Mutating a helical minibinder against an HD domain-containing protein

A surface rich in charges and loops poses an awkward chemical problem. Water already satisfies its polar groups, so a binder must repay each one it covers with a hydrogen bond, a salt bridge or close packing. The site considered here, on an HD domain-containing protein from Pseudomonadota, is such a surface, mixing acidic and basic side chains with tyrosines and a glycine-containing loop.

The target sequence is: MSNEGMLERADRIADKAHAGQVDKAGAPYISHPRRVSESVHGTAEKVVALLHDVVEDGPGWTLDRLREEGFPDAVVQAVDALTHREGEDYFDAIRRAGANPLARTVKLADLADNSDRTRLRTIGEKEEARLAKYAKATAMLQDGA

The starting binder, a helical design of 63 residues, is: SEEEEIKKIVEKYRKVLEKLEKLAEKYKDNEKAQEIIQKQIGKYEKLIFPYRMKLAEKRDERN

Here is the predicted structure of the unmutated complex.
């Protein structure tokens, strides 16, 4: 599968998987993985960015289904590294993503998009705490991996 | 869990919307039918939206 074909397929899958989903501001959720993909360089990084929440939030999507779609093992492993696990501490999940170079690059871009104050409707105590959490996660990824 | 119950509610409304969208396509050249179908689509979109926002909040709490 060509780089352009893989990118197109990832976008189609993410668009369908997130159909009807919204972000905290009520905007279509698909805009988030697309922005993250646009902010990274390289086909593998862009594909992982598009797919990074598909297993987490896409009905019926699994890592095995992504393999069946023809995505390289490196892409599937990076998506796995970015997928939340039940009971896992938040910063342990950050360290796990950081241990995979492809996942690390995408997670840094993901945190940057989540930290964008211009898309926040209100900035209160809860929002400031969340932004601080994201800043700590970003520093961990920049220092440790 | 609360999130799983909300996902079930969203899925029920999504199935109704899916049927209405198919009906809208089937009767796309019937102006009276379109008016009735679009009114029903609007009703269910208003019903589903608060639950979609709750799921967005749950996702935000995980991230």
């Amino acid at each position: 599968m060509s780089n352009e074909g893989m990118l197109e397929r990832a976008d189609r899958i993410a668009d369908k998987a997130h159909a009807g989903q919204v972000d905290k501001a009520g905007a279509p959720y698909i805009s988030h993985p697309r922005r993250v993909s646009e902010s990274v360089h390289g086909t593998a990084e862009k594909v992982v960015a598009l797919l990074h929440d598909v297993v987490e939030d896409g009905p019926g999507w699994t890592l095995d289904r992504l393999r069946e779609e023809g995505f390289p093992d490196a892409v599937v492993q990076a998506v796995d590294a970015l997928t939340h696990r039940e009971g896992e501490d938040y910063f342990d999940a950050i360290r796990r993503a950081g241990a995979n170079p492809l996942a690390r690059t995408v997670k840094l871009a993901d945190l940057a998009d989540n930290s964008d104050r211009t898309r926040l409707r209100t900035i209160g105590e809860k929002e400031e705490a969340r932004l601080a959490k994201y800043a700590k996660a970003t520093a961990m990824l920049q220092d440790g991996a | 869990s609360e999130e799983e119950e909300i996902k079930k509610i969203v899925e029920k409304y999504r199935k109704v919307l899916e049927k209405l969208e198919k009906l809208a396509e089937k009767y796309k050249d019937n102006e009276k039918a379109q008016e009735i179908i679009q009114k029903q689509i609007g009703k269910y979109e208003k019903l589903i939206f608060p639950y979609r926002m709750k799921l967005a909040e749950k996702r935000d709490e995980r991230n």

All structures and changes in binding described here come from computation, and none from measurement.

At the start, the binder engages through its second helix and tail. Its Arg52, Met53, Ala56 and Arg59 lie along the target loop that runs from Gly20 to Gly26. Binder Asp60 pairs with target Lys24 and Arg130, binder Arg62 pairs with target Glu56 and Asp57, and the backbone of binder Asn63 hydrogen-bonds to target Tyr90. Mutations are always in the binder. Each variant is made from, and compared with, the best design so far, called the parent sequence.

1. Ala56→Phe greatly reduces predicted binding. The alanine sits against target Val22 and Asp23, whereas with phenylalanine the binder cannot be placed reliably on the target. The likely reason is that the helix passes close enough to the loop to admit a methyl group but not a ring. Alanine stays.

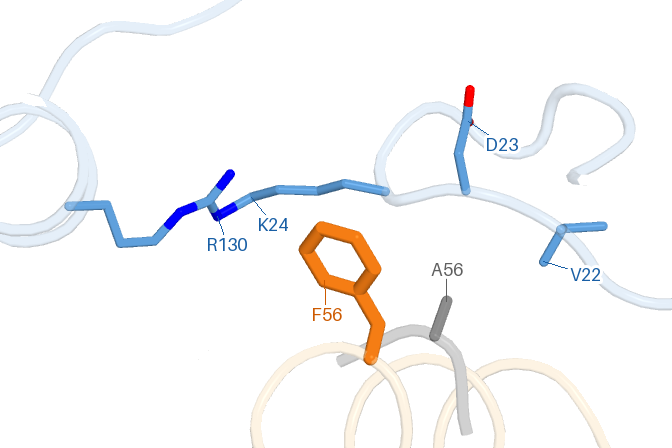
Ala56→Phe, with the old side chain in gray, the new one in orange, and target Val22, Asp23, Lys24 and Arg130 in blue. Dashes in these pictures mark polar contacts in a single prediction; only those that persist from model to model count as bonds in the text.

2. Arg52→Leu/Arg59→Phe is far inferior by the score. In the parent sequence, Arg52 hydrogen-bonds to the backbone of target Gly20. Binder Arg59 hydrogen-bonds to the target's Gln21 and Val22 backbone, rests on its Tyr29 and forms a salt bridge with its Asp57. The variant yields no trustworthy complex and is dropped. Neither new side chain can donate a hydrogen bond, which may explain the loss, though the two effects cannot be separated.

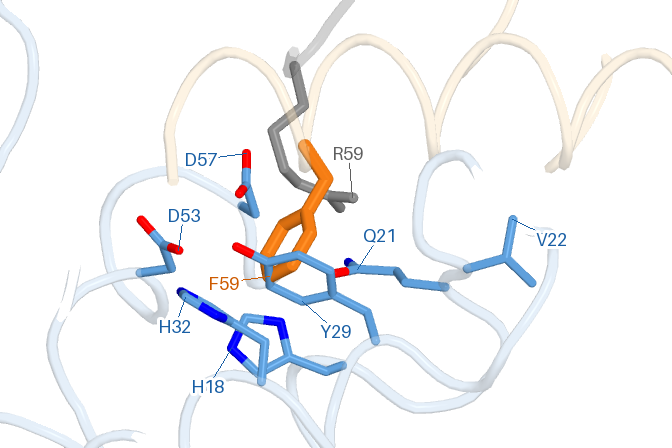
Arg59→Phe, overlaid on the earlier design's pose, near target Gln21, Val22, Tyr29 and Asp57.

3. With Arg59→Met/Asn63→Lys, predicted binding is essentially unchanged. Methionine gives up the arginine's polar bonds and lies against target Gln21, Tyr29 and Asp57. Lysine keeps the backbone bond to target Tyr90 and adds salt bridges to target Asp53, Glu56 and Asp57. A loss and a gain may cancel, or both mutations may be nearly neutral. The parent sequence stands.

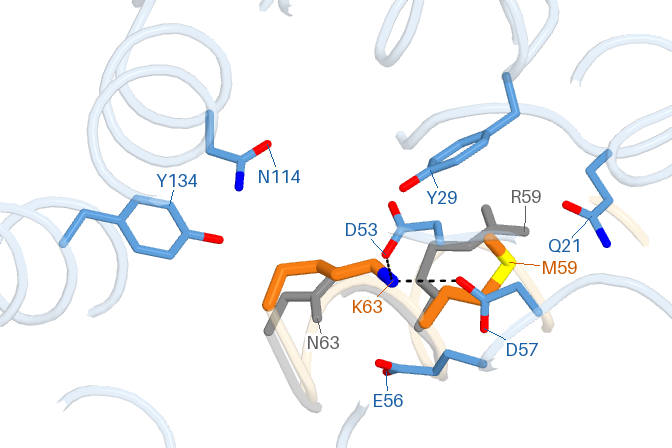
Arg59→Met/Asn63→Lys among target Gln21, Tyr29, Asp53, Glu56 and Asp57.

4. Asp60→Tyr/Asn63→Lys improves predicted binding. Binder position 60 trades its salt bridges with target Lys24 and Arg130 for a ring packed against target Asp23, Lys24 and Tyr29. The new lysine pairs with target Asp53 and Asp57, and both touches and hydrogen-bonds to target Tyr29. Elsewhere, binder Phe49 gains contact with target Gly26, while binder Arg59 loses its hydrogen bond to target Gln21. Exposed salt bridges often contribute little, so broad packing may be the better bargain, but the gain belongs to the pair. Both mutations are carried forward.

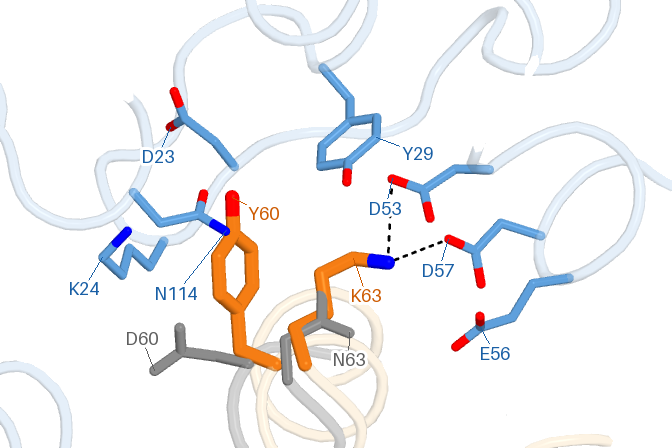
Asp60→Tyr/Asn63→Lys with target Asp23, Lys24, Tyr29, Asp53 and Asp57.

5. Tyr60→Arg is inferior by the score. Arginine reaches target Glu127, and binder Glu57 picks up salt bridges to target Lys126 and Arg130. However, the ring's contacts with target Asp23 and Tyr29 disappear, and a positive charge now lies beside target Lys24 and Arg130. Lost packing and repulsion probably outweigh the new ion pairs, and tyrosine is retained.

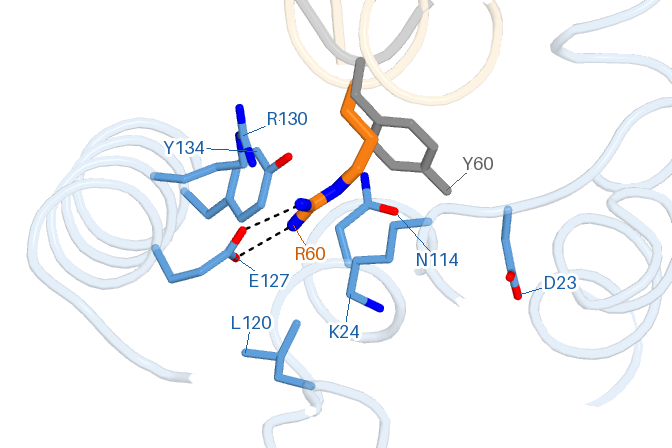
Tyr60→Arg beside target Asp23, Lys24, Glu127 and Arg130.

6. For Tyr60→Glu/Arg62→Asn, predicted binding is reduced. Glutamate touches target Lys24 and hydrogen-bonds to target Tyr134, but no longer covers Asp23 or Tyr29. Asparagine stays against target His84 and loses the salt bridge to target Glu56. Either mutation could be responsible, and neither is kept. Read with variant 5, the result suggests that binder position 60 benefits more from a ring than from a charge of either sign.

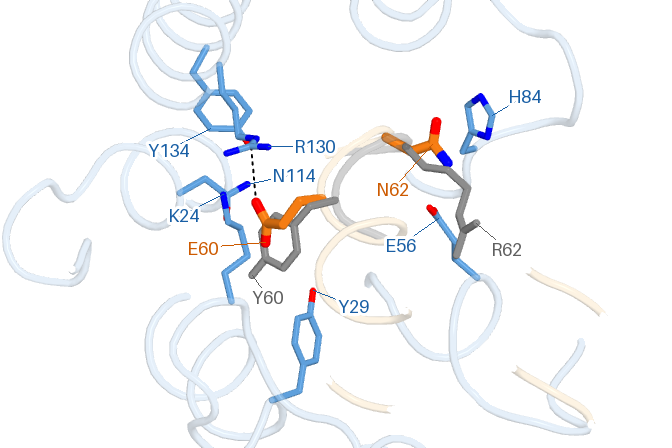
Tyr60→Glu/Arg62→Asn with target Lys24, Tyr29, Glu56, His84 and Tyr134.

7. Arg52→Gln/Arg59→Met is superior by the score and becomes the parent sequence. Glutamine preserves the hydrogen bond to the backbone of target Gly20, which the leucine side chain of variant 2 cannot offer, and still lies against target Gly20 and Val22. Methionine gives up a bond to the target's Val22 backbone but adds Tyr29 to its contacts with Gln21 and Asp57. The first helix also engages, with binder Val10 on target Gly20 and binder Arg14 on target Ala19, although binder Glu3 comes near the like charge of target Asp57. The same methionine appears in the neutral variant 3, but the background differs, so glutamine cannot take sole credit.

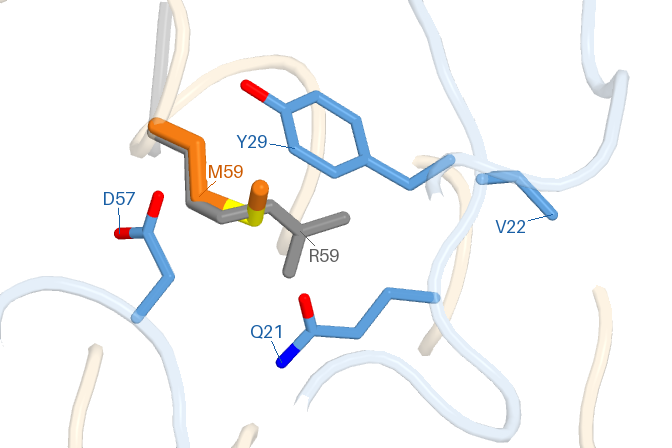
Arg59→Met with target Gln21, Val22, Tyr29 and Asp57.

8. Phe49→Leu/Lys63→Tyr sharply reduces predicted binding. Leucine only grazes target Gly26, where phenylalanine makes steady contact. Tyrosine hydrogen-bonds to target Tyr29, Asp53 and Asp57, but the lysine's salt bridges are gone, and the backbone bond shifts from target Tyr90 to Lys133. A neutral hydroxyl is plausibly a poor substitute for a cation between carboxylates, though the weaker loop contact may also matter. The variant is discarded.

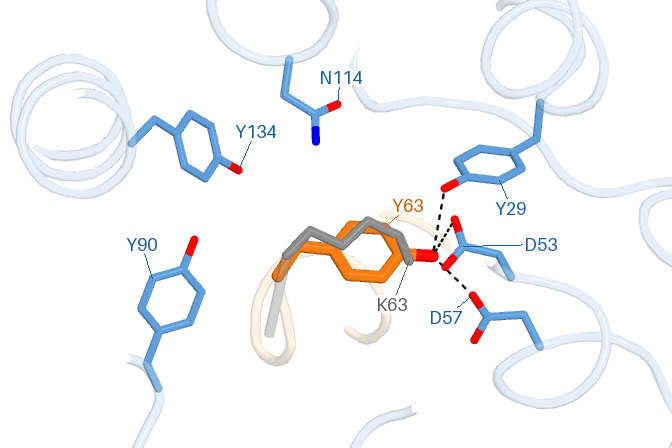
Lys63→Tyr among target Tyr29, Asp53, Asp57 and Tyr90.

9. Lys7→Ile/Met53→His is much inferior by the score and is set aside. Binder Lys7 hydrogen-bonds to the backbone of target Glu56 and lies against target Asp57, while isoleucine meets only target Pro59. Binder Met53 brushes the target loop at Val22, Asp23, Lys24 and Gly26, and histidine keeps just a faint contact with Val22. Binder Gln52 also stops packing against target Gly20. Removing a positive donor from an acidic region is one likely cost, and a looser fit along the loop is another.

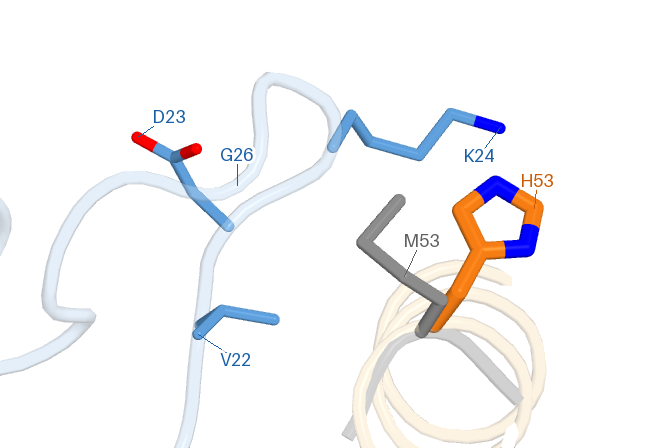
Met53→His beside target Val22, Asp23, Lys24 and Gly26.

10. With Arg14→Met alone, predicted binding is improved. Both side chains rest on target Ala19 and Gly20, so the contacts do not explain the difference by themselves. One reasonable inference is that methionine covers this small, uncharged patch without the cost of drawing an unpaired charge away from water. The mutation joins the parent sequence.

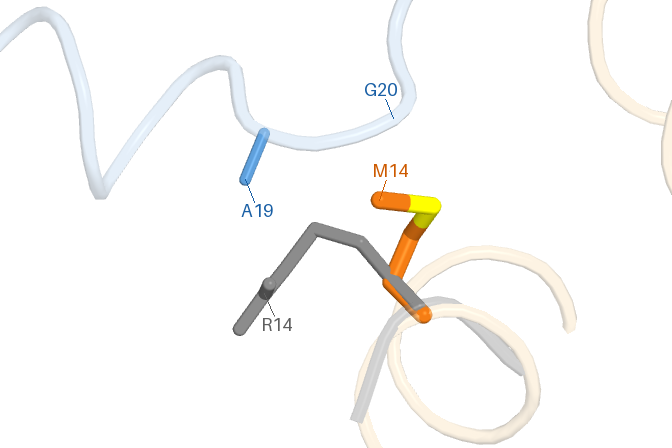
Arg14→Met next to target Ala19 and Gly20.

11. Glu61→Asp/Arg62→Tyr brings a large reduction in predicted binding. Binder Glu61 hardly reaches target Lys133, whereas binder Arg62 forms salt bridges with target Glu56 and Asp57 and leans on target His84. No dependable binding arrangement emerges for the variant. Loss of the arginine is the likelier cause, although aspartate is also a poorer helix former than glutamate. Neither mutation is adopted.

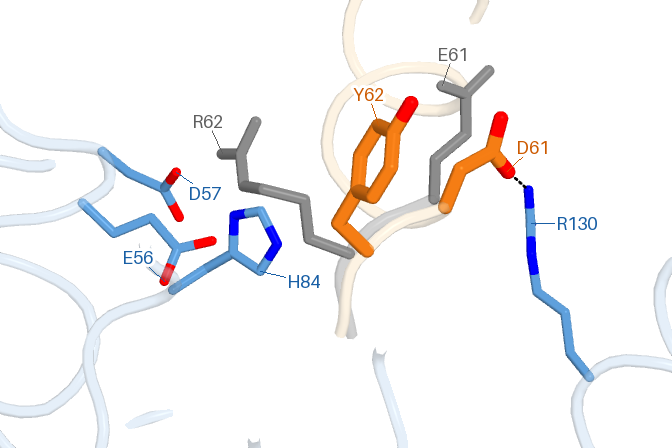
Glu61→Asp/Arg62→Tyr with target Glu56, Asp57, His84 and Arg130.

12. Glu31→Pro/Tyr51→Phe leaves predicted binding about level. Neither position has a lasting contact with the target, before or after. Proline usually disrupts a helix, but binder position 31 lies at the start of the second helix, where it is probably easier to accommodate. The parent sequence is kept.

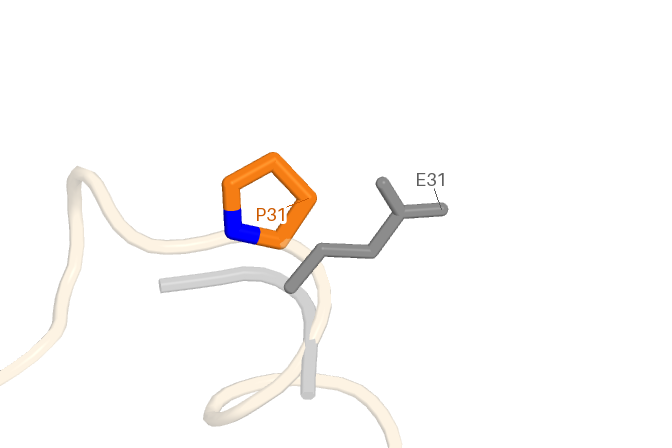
Glu31→Pro, with no target residue near enough to be drawn.

13. Asn30→Asp is comparable to the parent sequence by the score. This residue lies in the loop between the binder's helices, and neither form engages the target. The added charge is presumably too remote to matter, and it is not carried forward.

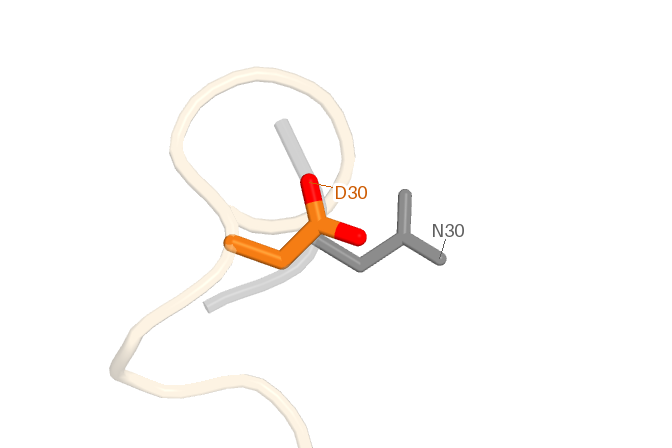
Asn30→Asp, with no target residue within drawing range.

14. Lys8→Met/Val10→Ile is superior by the score, and both mutations are kept. Isoleucine sits on target Gly20 as valine does, and its extra carbon may better cover a spot left open by glycine's lack of a side chain. Binder Leu55 also takes over contact with target Gln21 from binder Met59. Position 8 has no steady target contact in either form, but an indirect contribution through the binder's own helix cannot be excluded.

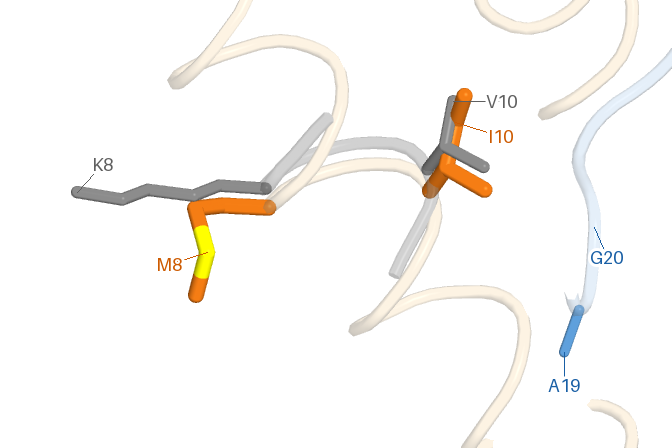
Lys8→Met/Val10→Ile with target Ala19 and Gly20.

15. Under Glu3→Gln/Glu61→Leu, predicted binding is reduced. Glutamine removes the negative charge near target Asp57, leucine skims target Lys133 as glutamate does, and binder Glu11 gains contact with target Pro59. These contacts do not account for the decline. Relieving an apparent repulsion is thus no guarantee of a better variant, and both glutamates remain.

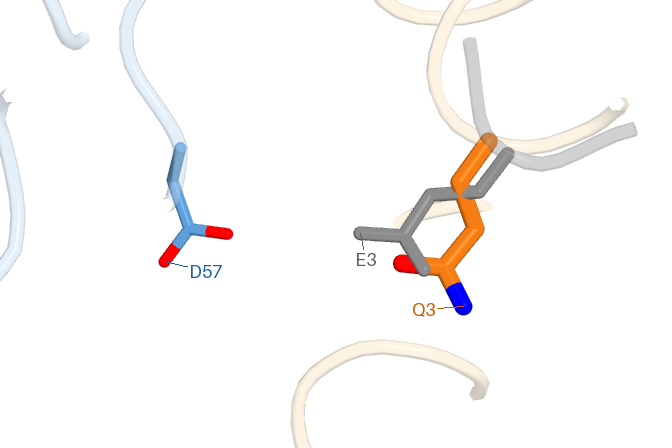
Glu3→Gln near target Asp57.

16. Met59→Gln/Lys63→Tyr is far inferior by the score and is rejected. Glutamine hydrogen-bonds to target Asp57 but loses methionine's packing against target Tyr29. Tyrosine touches target Glu56 and hydrogen-bonds to target Asp57, giving up the salt bridges and the bonds to target Tyr29 and Tyr90. Binder Tyr60 also loses contact with target Asp23 and Tyr29. Both variants carrying Lys63→Tyr fare very poorly, which points to the lysine's importance, although neither isolates it.

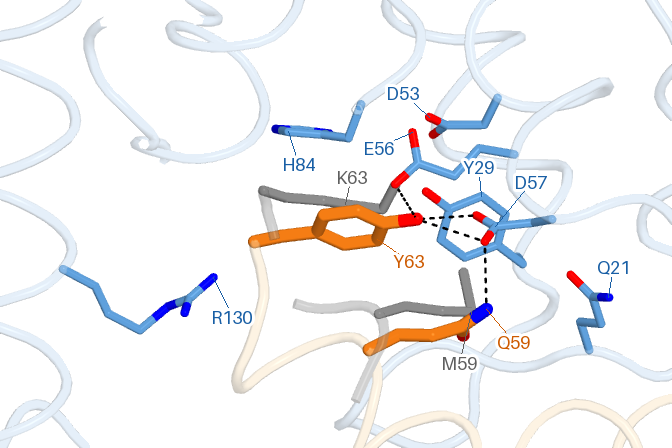
Met59→Gln/Lys63→Tyr among target Gln21, Tyr29, Asp53, Glu56 and Asp57.

The best design overall is variant 14, which carries Lys8→Met/Val10→Ile/Arg14→Met/Arg52→Gln/Arg59→Met/Asp60→Tyr/Asn63→Lys. It is far superior to the start by the score, and its interface is predicted with confidence.

Its sequence is: SEEEEIKMIIEKYMKVLEKLEKLAEKYKDNEKAQEIIQKQIGKYEKLIFPYQMKLAEKMYERK

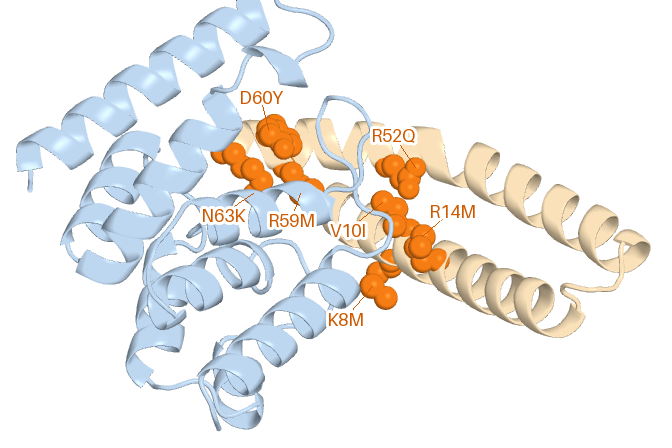
The final complex, with the target in pale blue, the binder in pale orange and the side chains that differ from the start as orange spheres.

Against this target, the predictions favor positive side chains facing the acidic cluster of Asp53, Glu56 and Asp57. Binder Arg62 and Lys63 supply the salt bridges, and binder Lys7 adds a hydrogen bond to the target backbone. Every variant that neutralizes one of them loses ground, though always alongside a second mutation. Around target Tyr29, the predictions favor packing, with an aromatic ring at binder position 60 and a flexible methionine at 59.

Along the target loop from Ala19 to Gly26, the favored binder has nonpolar side chains at positions 10 and 14, a hydrogen-bond donor such as glutamine at 52, and a small residue at 56. The predictions argue against bulk at binder position 56, a charge in place of Tyr60, and making both 52 and 59 nonpolar at once. Changes near the turn between the binder's helices make little predicted difference.